The target is a small bacterial protein of thiamine biosynthesis, and the binder is a nanobody. The site runs from a strand, through a loop rich in proline and glycine, onto a helix. The effects described here come from structure prediction, and real binding may differ.

Target sequence: MRAIVVNGRAMPIPGGGCVADLVEALGHTGKRIAVELNGDIVPRGRYRDVALNAGDHIEIVIAVGGG

Starting nanobody, numbered sequentially rather than by an antibody scheme: QVQLQESGGGLVMTGGSLRLSCAVSGRTSDIVIYAWFRQAPGKEREFVSGMSVSGSLTYSADSVKDRFTISRDKTKNTVYLQMNSLKPEDTAVYYCAAWSATPAGGSGTLLIYDYWGQGTQVTVSS

Co-folded model of the target and the binder:
Amino acid sequence: MRAIVVNGRAMPIPGGGCVADLVEALGHTGKRIAVELNGDIVPRGRYRDVALNAGDHIEIVIAVGGG
Amino acid sequence: QVQLQESGGGLVMTGGSLRLSCAVSGRTSDIVIYAWFRQAPGKEREFVSGMSVSGSLTYSADSVKDRFTISRDKTKNTVYLQMNSLKPEDTAVYYCAAWSATPAGGSGTLLIYDYWGQGTQVTVSS
Repeated sequence: MRAIVVNGRAMPIPGGGCVADLVEALGHTGKRIAVELNGDIVPRGRYRDVALNAGDHIEIVIAVGGG
Repeated sequence: QVQLQESGGGLVMTGGSLRLSCAVSGRTSDIVIYAWFRQAPGKEREFVSGMSVSGSLTYSADSVKDRFTISRDKTKNTVYLQMNSLKPEDTAVYYCAAWSATPAGGSGTLLIYDYWGQGTQVTVSS
């Protein structure tokens, strides 16, 4: 089984998975978020281009917005 | 909390079909992924099939692809595993699982939790 670690918790990897698929699964596609993959920032424009692999460590932070 | 309860297991002949159900209750609004796992006697628990809560992504282990299909009835909060062309090696306890993702207050941290059912036995006989 392929698993990734998201914010310190193992999750099954979606089939054919890229960062965009993970963000969509988490329900935050339209929100201001920051994504780090193995310590490197993934810009929003690159979400579809960056693959997820077993054992990857992802950190996701939701921007708490001012108004 | 989230509660998961599996049903639909039983004895079936090789080549037969079963549909497992997983009733989901509790605070379900933050669930992002549902999955099925299985554990045969003397073996480690293994992933079977999973899906995003929206249904836009589904994925299965190679050993069951083309034979098992995960699906969900959103109105009944029920997750299914359709198992076709069953083989004796599919004999196992099958577990329903869910992952939630919840923003923590203030910090923007996304908290991830997993929840598991008690399992339902599937036995495939020759």

Each mutant is compared with the baseline, the best design up to that point. Mutated residues are always the nanobody's.

Y59G removes a CDR2 ring that lies along the target's P12, I13, P14 and G15. The calculation strongly disfavors it, and no reliable pose emerges. Glycine probably leaves this loop without a side chain to rest against.

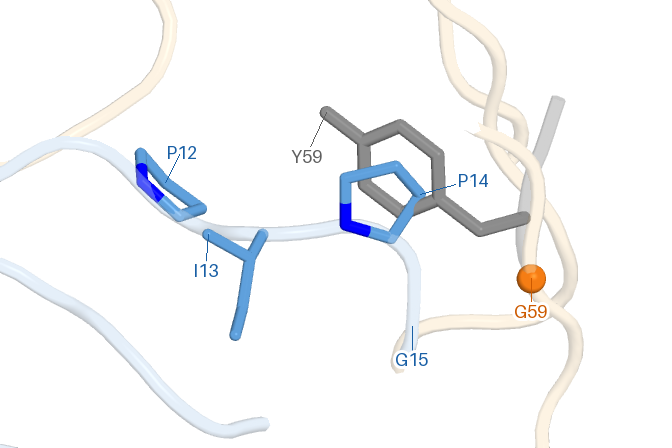
Y59G beside target P12 to G15, with the old side chain gray, the new one orange and target residues blue. The close-ups each come from a single predicted structure, whose polar contacts are dashed; the text counts only contacts that most of the models share.

S107F enlarges a CDR3 serine that only grazes target V61. It is predicted to be very harmful, leaving the binding mode uncertain. So faint a contact explains little, though the loop may lack room for a ring.

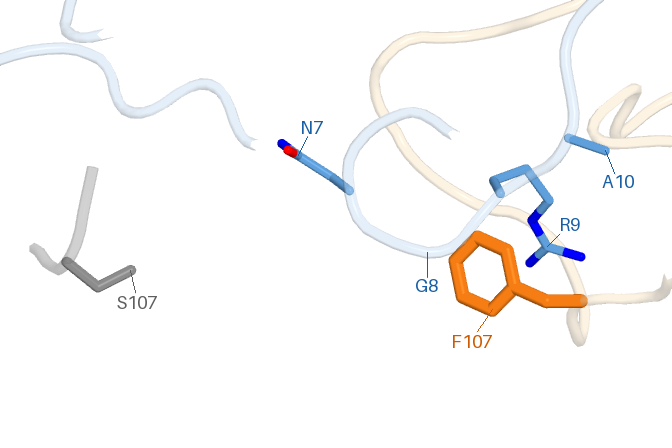
S107F, overlaid on the baseline pose, near target N7 to A10.

V32W and I112G come together. V32 in CDR1 touches target L26, while I112 in CDR3 lies against V6, R9 and M11 and hydrogen-bonds to R9 through its backbone. The pair is heavily disfavored and gives no dependable complex. Crowding at the helix or lost packing at the strand could be responsible.

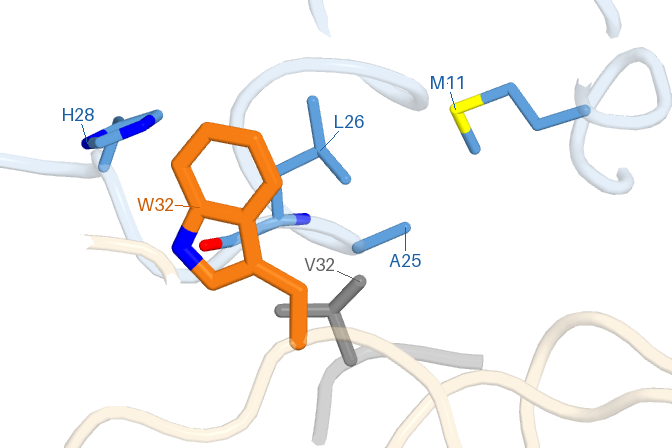
V32W with target M11, A25, L26 and H28.

P103Y replaces a CDR3 proline resting on target I62. The predicted harm is large, and the nanobody cannot be placed with confidence. Proline's compact ring may help hold the loop in shape.

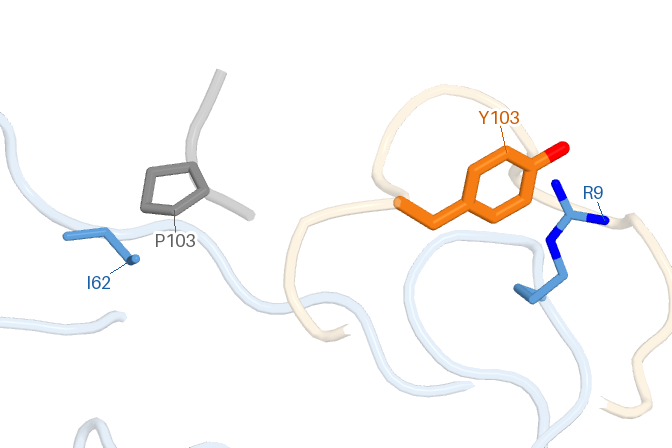
P103Y, overlaid on the baseline pose, with target R9 and I62.

I112Y puts an aromatic ring where isoleucine meets target V6, R9 and M11. This too is strongly disfavored, with no settled pose. Tyrosine could keep the backbone hydrogen bond, so a poor side-chain fit is the likelier cause.

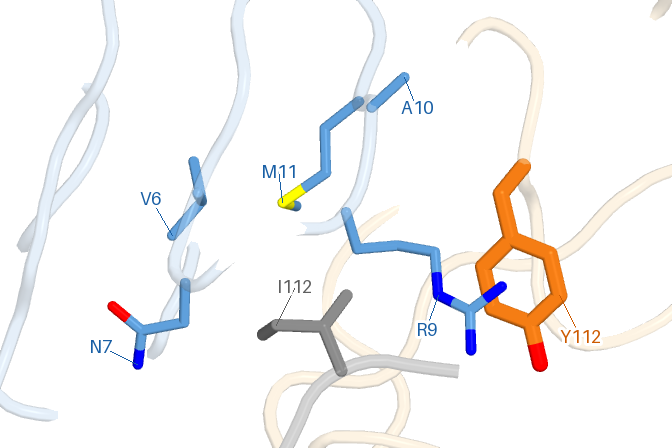
I112Y, overlaid on the baseline pose, with target V6, N7 and R9 to M11.

W99I and L110T alter CDR3. W99 covers target M11 and P12 and hydrogen-bonds to the A10 backbone; L110 touches H28 and I60, and its backbone bonds to N7. Together they are predicted to be very harmful, and the pose becomes unreliable. Both reduce nonpolar surface and isoleucine lacks the indole NH, but their effects cannot be separated.

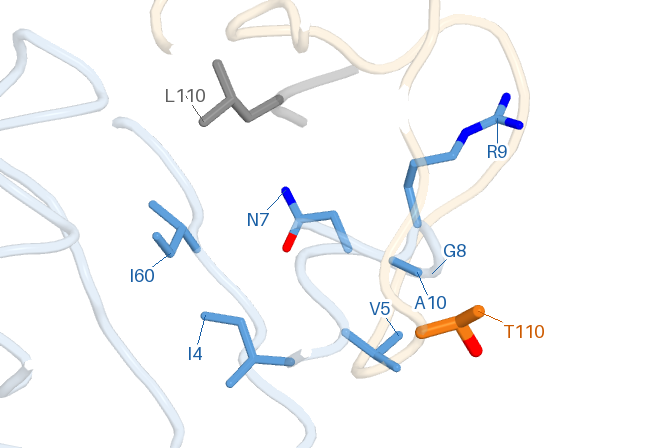
L110T, overlaid on the baseline pose, with target I4, V5, N7 to A10 and I60.

D114E lengthens the CDR3 acid that forms a salt bridge with target R9. The mutation is predicted to be harmless but no improvement, so D114 stays. Glutamate makes no lasting contact. Elsewhere, Y59 gains a hydrogen bond to the P12 backbone but leaves G15, and I33 leaves M11. The salt bridge appears dispensable, perhaps because water competes for exposed charges.

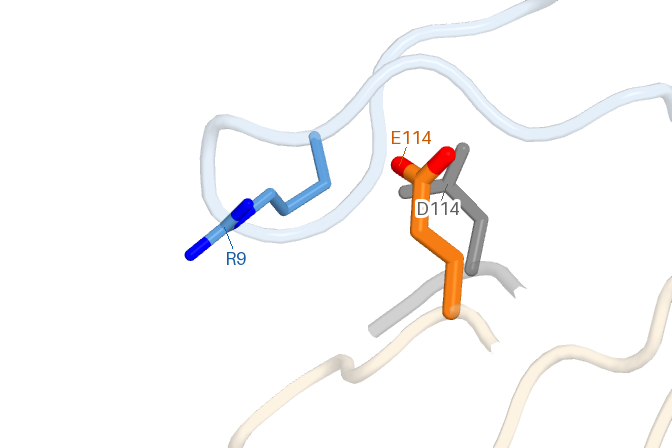
D114E with target R9.

L57Y and G106D change a CDR2 leucine lying on target P14 and D21 and a CDR3 glycine that brushes V64. The calculation disfavors this mutant by a wide margin and finds no trustworthy pose. The ring may be too bulky, or the loop may need glycine's flexibility.

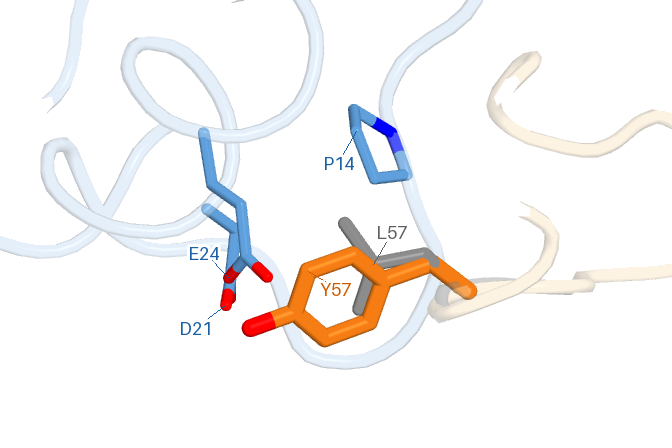
L57Y, overlaid on the baseline pose, with target P14, D21 and E24.

L57F and G108S change the same leucine and a CDR3 glycine whose backbone hydrogen-bonds to that of target I62. Large harm is predicted, again without a clear pose. Both mutants with a ring at 57 also lose a glycine, so the ring cannot be singled out.

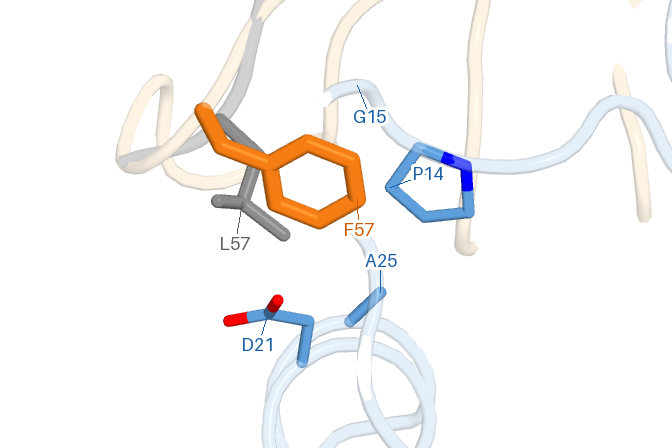
L57F, overlaid on the baseline pose, with target P14, G15, D21 and A25.

I33E places an acid where a CDR1 isoleucine meets target M11. It is strongly disfavored, and the complex is poorly defined. Burying a charge against methionine probably costs hydration with nothing gained in return.

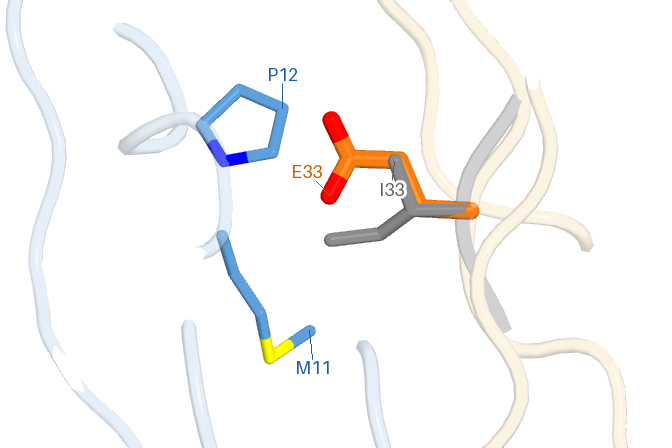
I33E, overlaid on the baseline pose, with target M11 and P12.

G108R adds a long, charged side chain to the glycine that pairs with the backbone of target I62. It is predicted to be harmful, though less drastically than the preceding mutant, and yields no reliable pose. Together with the G108S mutant, this suggests that the starting pose tolerates a side chain here poorly.

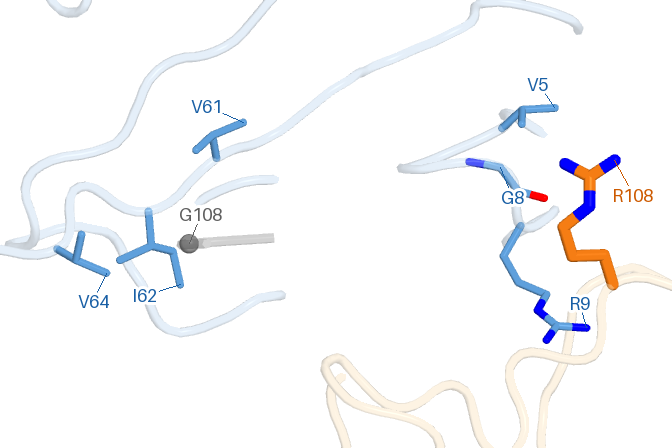
G108R, overlaid on the baseline pose, with target V5, G8, R9, V61, I62 and V64.

Y59E exchanges the ring along target P12 to G15 for an acid. The calculation favors it, and it becomes the baseline. E59 touches P14 and G15 and hydrogen-bonds to the G15 backbone. The pose shifts: V32 reaches A25 and I33 reaches P12 and P14, while F47 leaves P12, S56 loses its bond to E24 and P103 leaves I62. Unlike glycine, glutamate still reaches the loop, and it can accept a bond from an exposed backbone NH. That bond, the new pose or both may explain the gain.

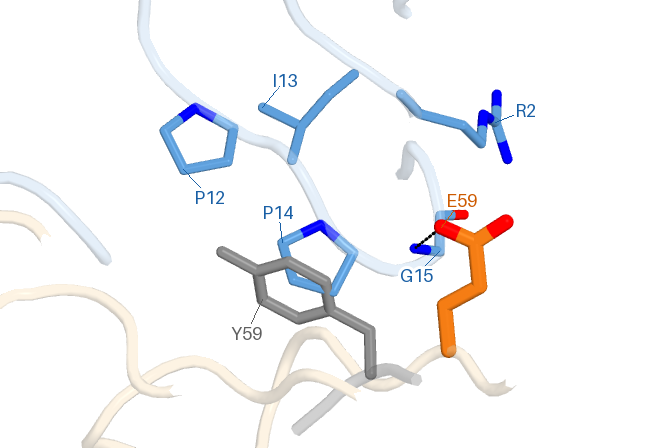
Y59E with target R2 and P12 to G15.

W99N and Y113K replace CDR3 aromatics. W99 now spans target R9, M11 and P12 and still bonds to the A10 backbone, while Y113 rests on P12. The combination is predicted to be very harmful, with no credible pose. Proline packs well against aromatic faces, and P12 loses both of these at once, although either mutation might suffice.

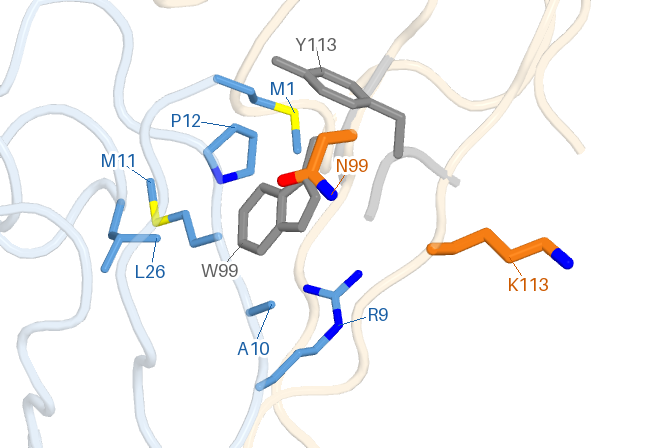
W99N and Y113K, overlaid on the baseline pose, with target M1, R9 to P12 and L26.

S52A removes the hydroxyl from a CDR2 serine that has no steady target contact in this baseline. It is predicted to be helpful and is carried forward. A52 only grazes P14 and A25, so contacts hardly explain the gain. A methyl group may suit these nonpolar neighbors better than a hydroxyl does.

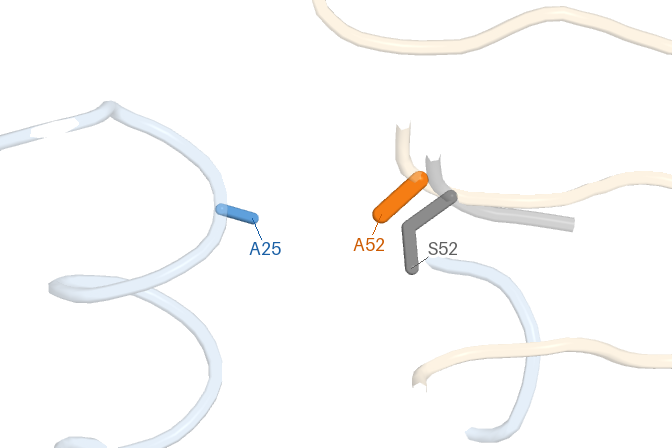
S52A with target A25.

S54R and Y113W enlarge a CDR2 serine that brushes target E24 and A25 and the tyrosine now lying on M1 and P12. The pair is favored by the calculation, and both join the baseline. R54 lies along E24, A25 and G27 and hydrogen-bonds to the A25 backbone, while W113 keeps the tyrosine's partners. L57 gains P14 and G17 and the A101 backbone bonds to R9, but I33 leaves P12 and P14, and W99 loses packing against A10. Arginine plausibly suits the free carbonyls at the helix end, though the larger ring may also contribute.

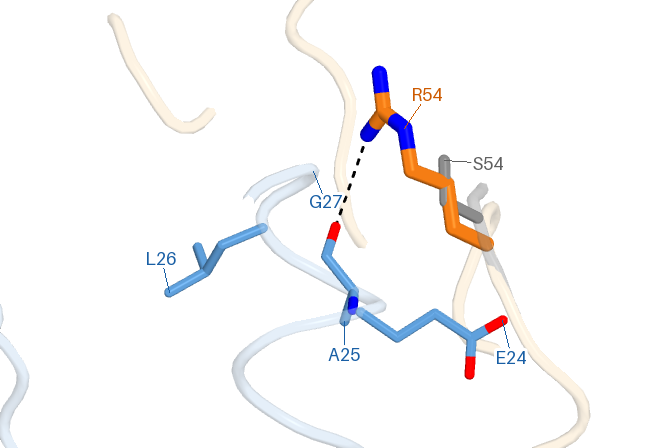
S54R with target E24 to G27.

I33V shortens the isoleucine that now touches target M1 and M11. The predicted effect is neutral, and I33 is retained. Valine makes only light contact with M1, M11, P12 and P14. Given the result with glutamate, nonpolar character seems to matter more here than exact size.

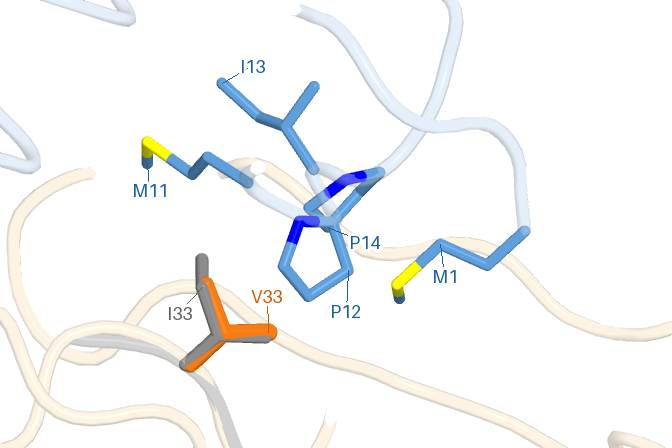
I33V with target M1 and M11 to P14.

A52T and R54S enlarge the alanine grazing target P14 and A25 and remove the arginine that lies along E24, A25 and G27. The calculation disfavors the pair, and the baseline stands. T52 rests on A25 and S56 regains its bond to E24, but S54 merely brushes E24. Losing arginine's grip on the helix end is a likely cause, although a hydroxyl returning to position 52 may also count.

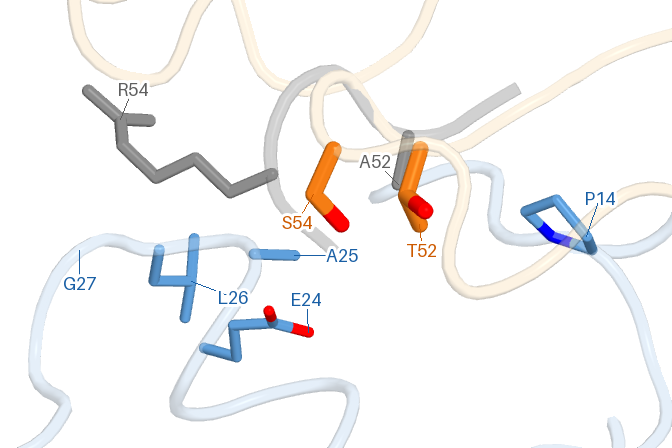
R54S and A52T with target P14 and E24 to G27.

The best design carries S52A, S54R, Y59E and Y113W. It is strongly favored over the starting nanobody, and its interface is predicted with confidence.

Final sequence: QVQLQESGGGLVMTGGSLRLSCAVSGRTSDIVIYAWFRQAPGKEREFVSGMAVRGSLTESADSVKDRFTISRDKTKNTVYLQMNSLKPEDTAVYYCAAWSATPAGGSGTLLIWDYWGQGTQVTVSS

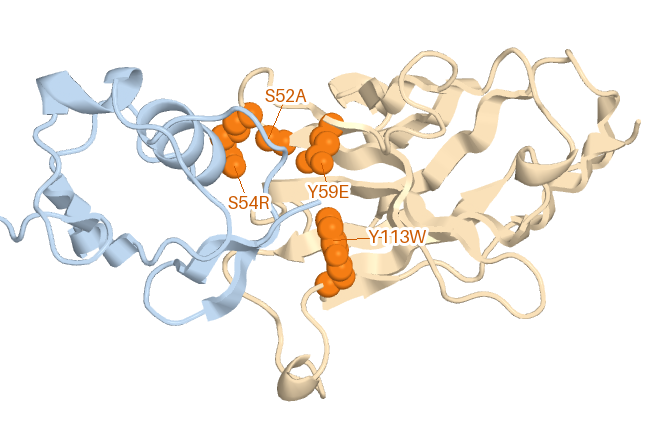
The final complex, with the target pale blue, the nanobody pale orange and side chains that differ from the start as orange spheres.

The predictions favor a binder that covers the target's nonpolar M1, M11, P12 and P14 and hydrogen-bonds to the exposed backbone nearby. On the strand, that means aromatics at nanobody positions 99 and 113, with W99 bonding to A10, and a branched aliphatic residue at 112. The backbones of S100 and A101 bond to R9, and P103 rests against it. Position 114 accepts either acid, and 33 takes isoleucine or valine. At the loop and helix, the favored arrangement has glutamate at 59 reaching G15, leucine at 57, alanine at 52, valine at 32 and arginine at 54 bonding to A25.

The predictions argue against charge at 33, glycine at 59, a ring at 103, 107 or 112, and arginine at 108, all tested in the starting pose. Rings at 32 or 57 and smaller residues at 99 or 110 also warrant caution, though they are disfavored only in combination with other mutations.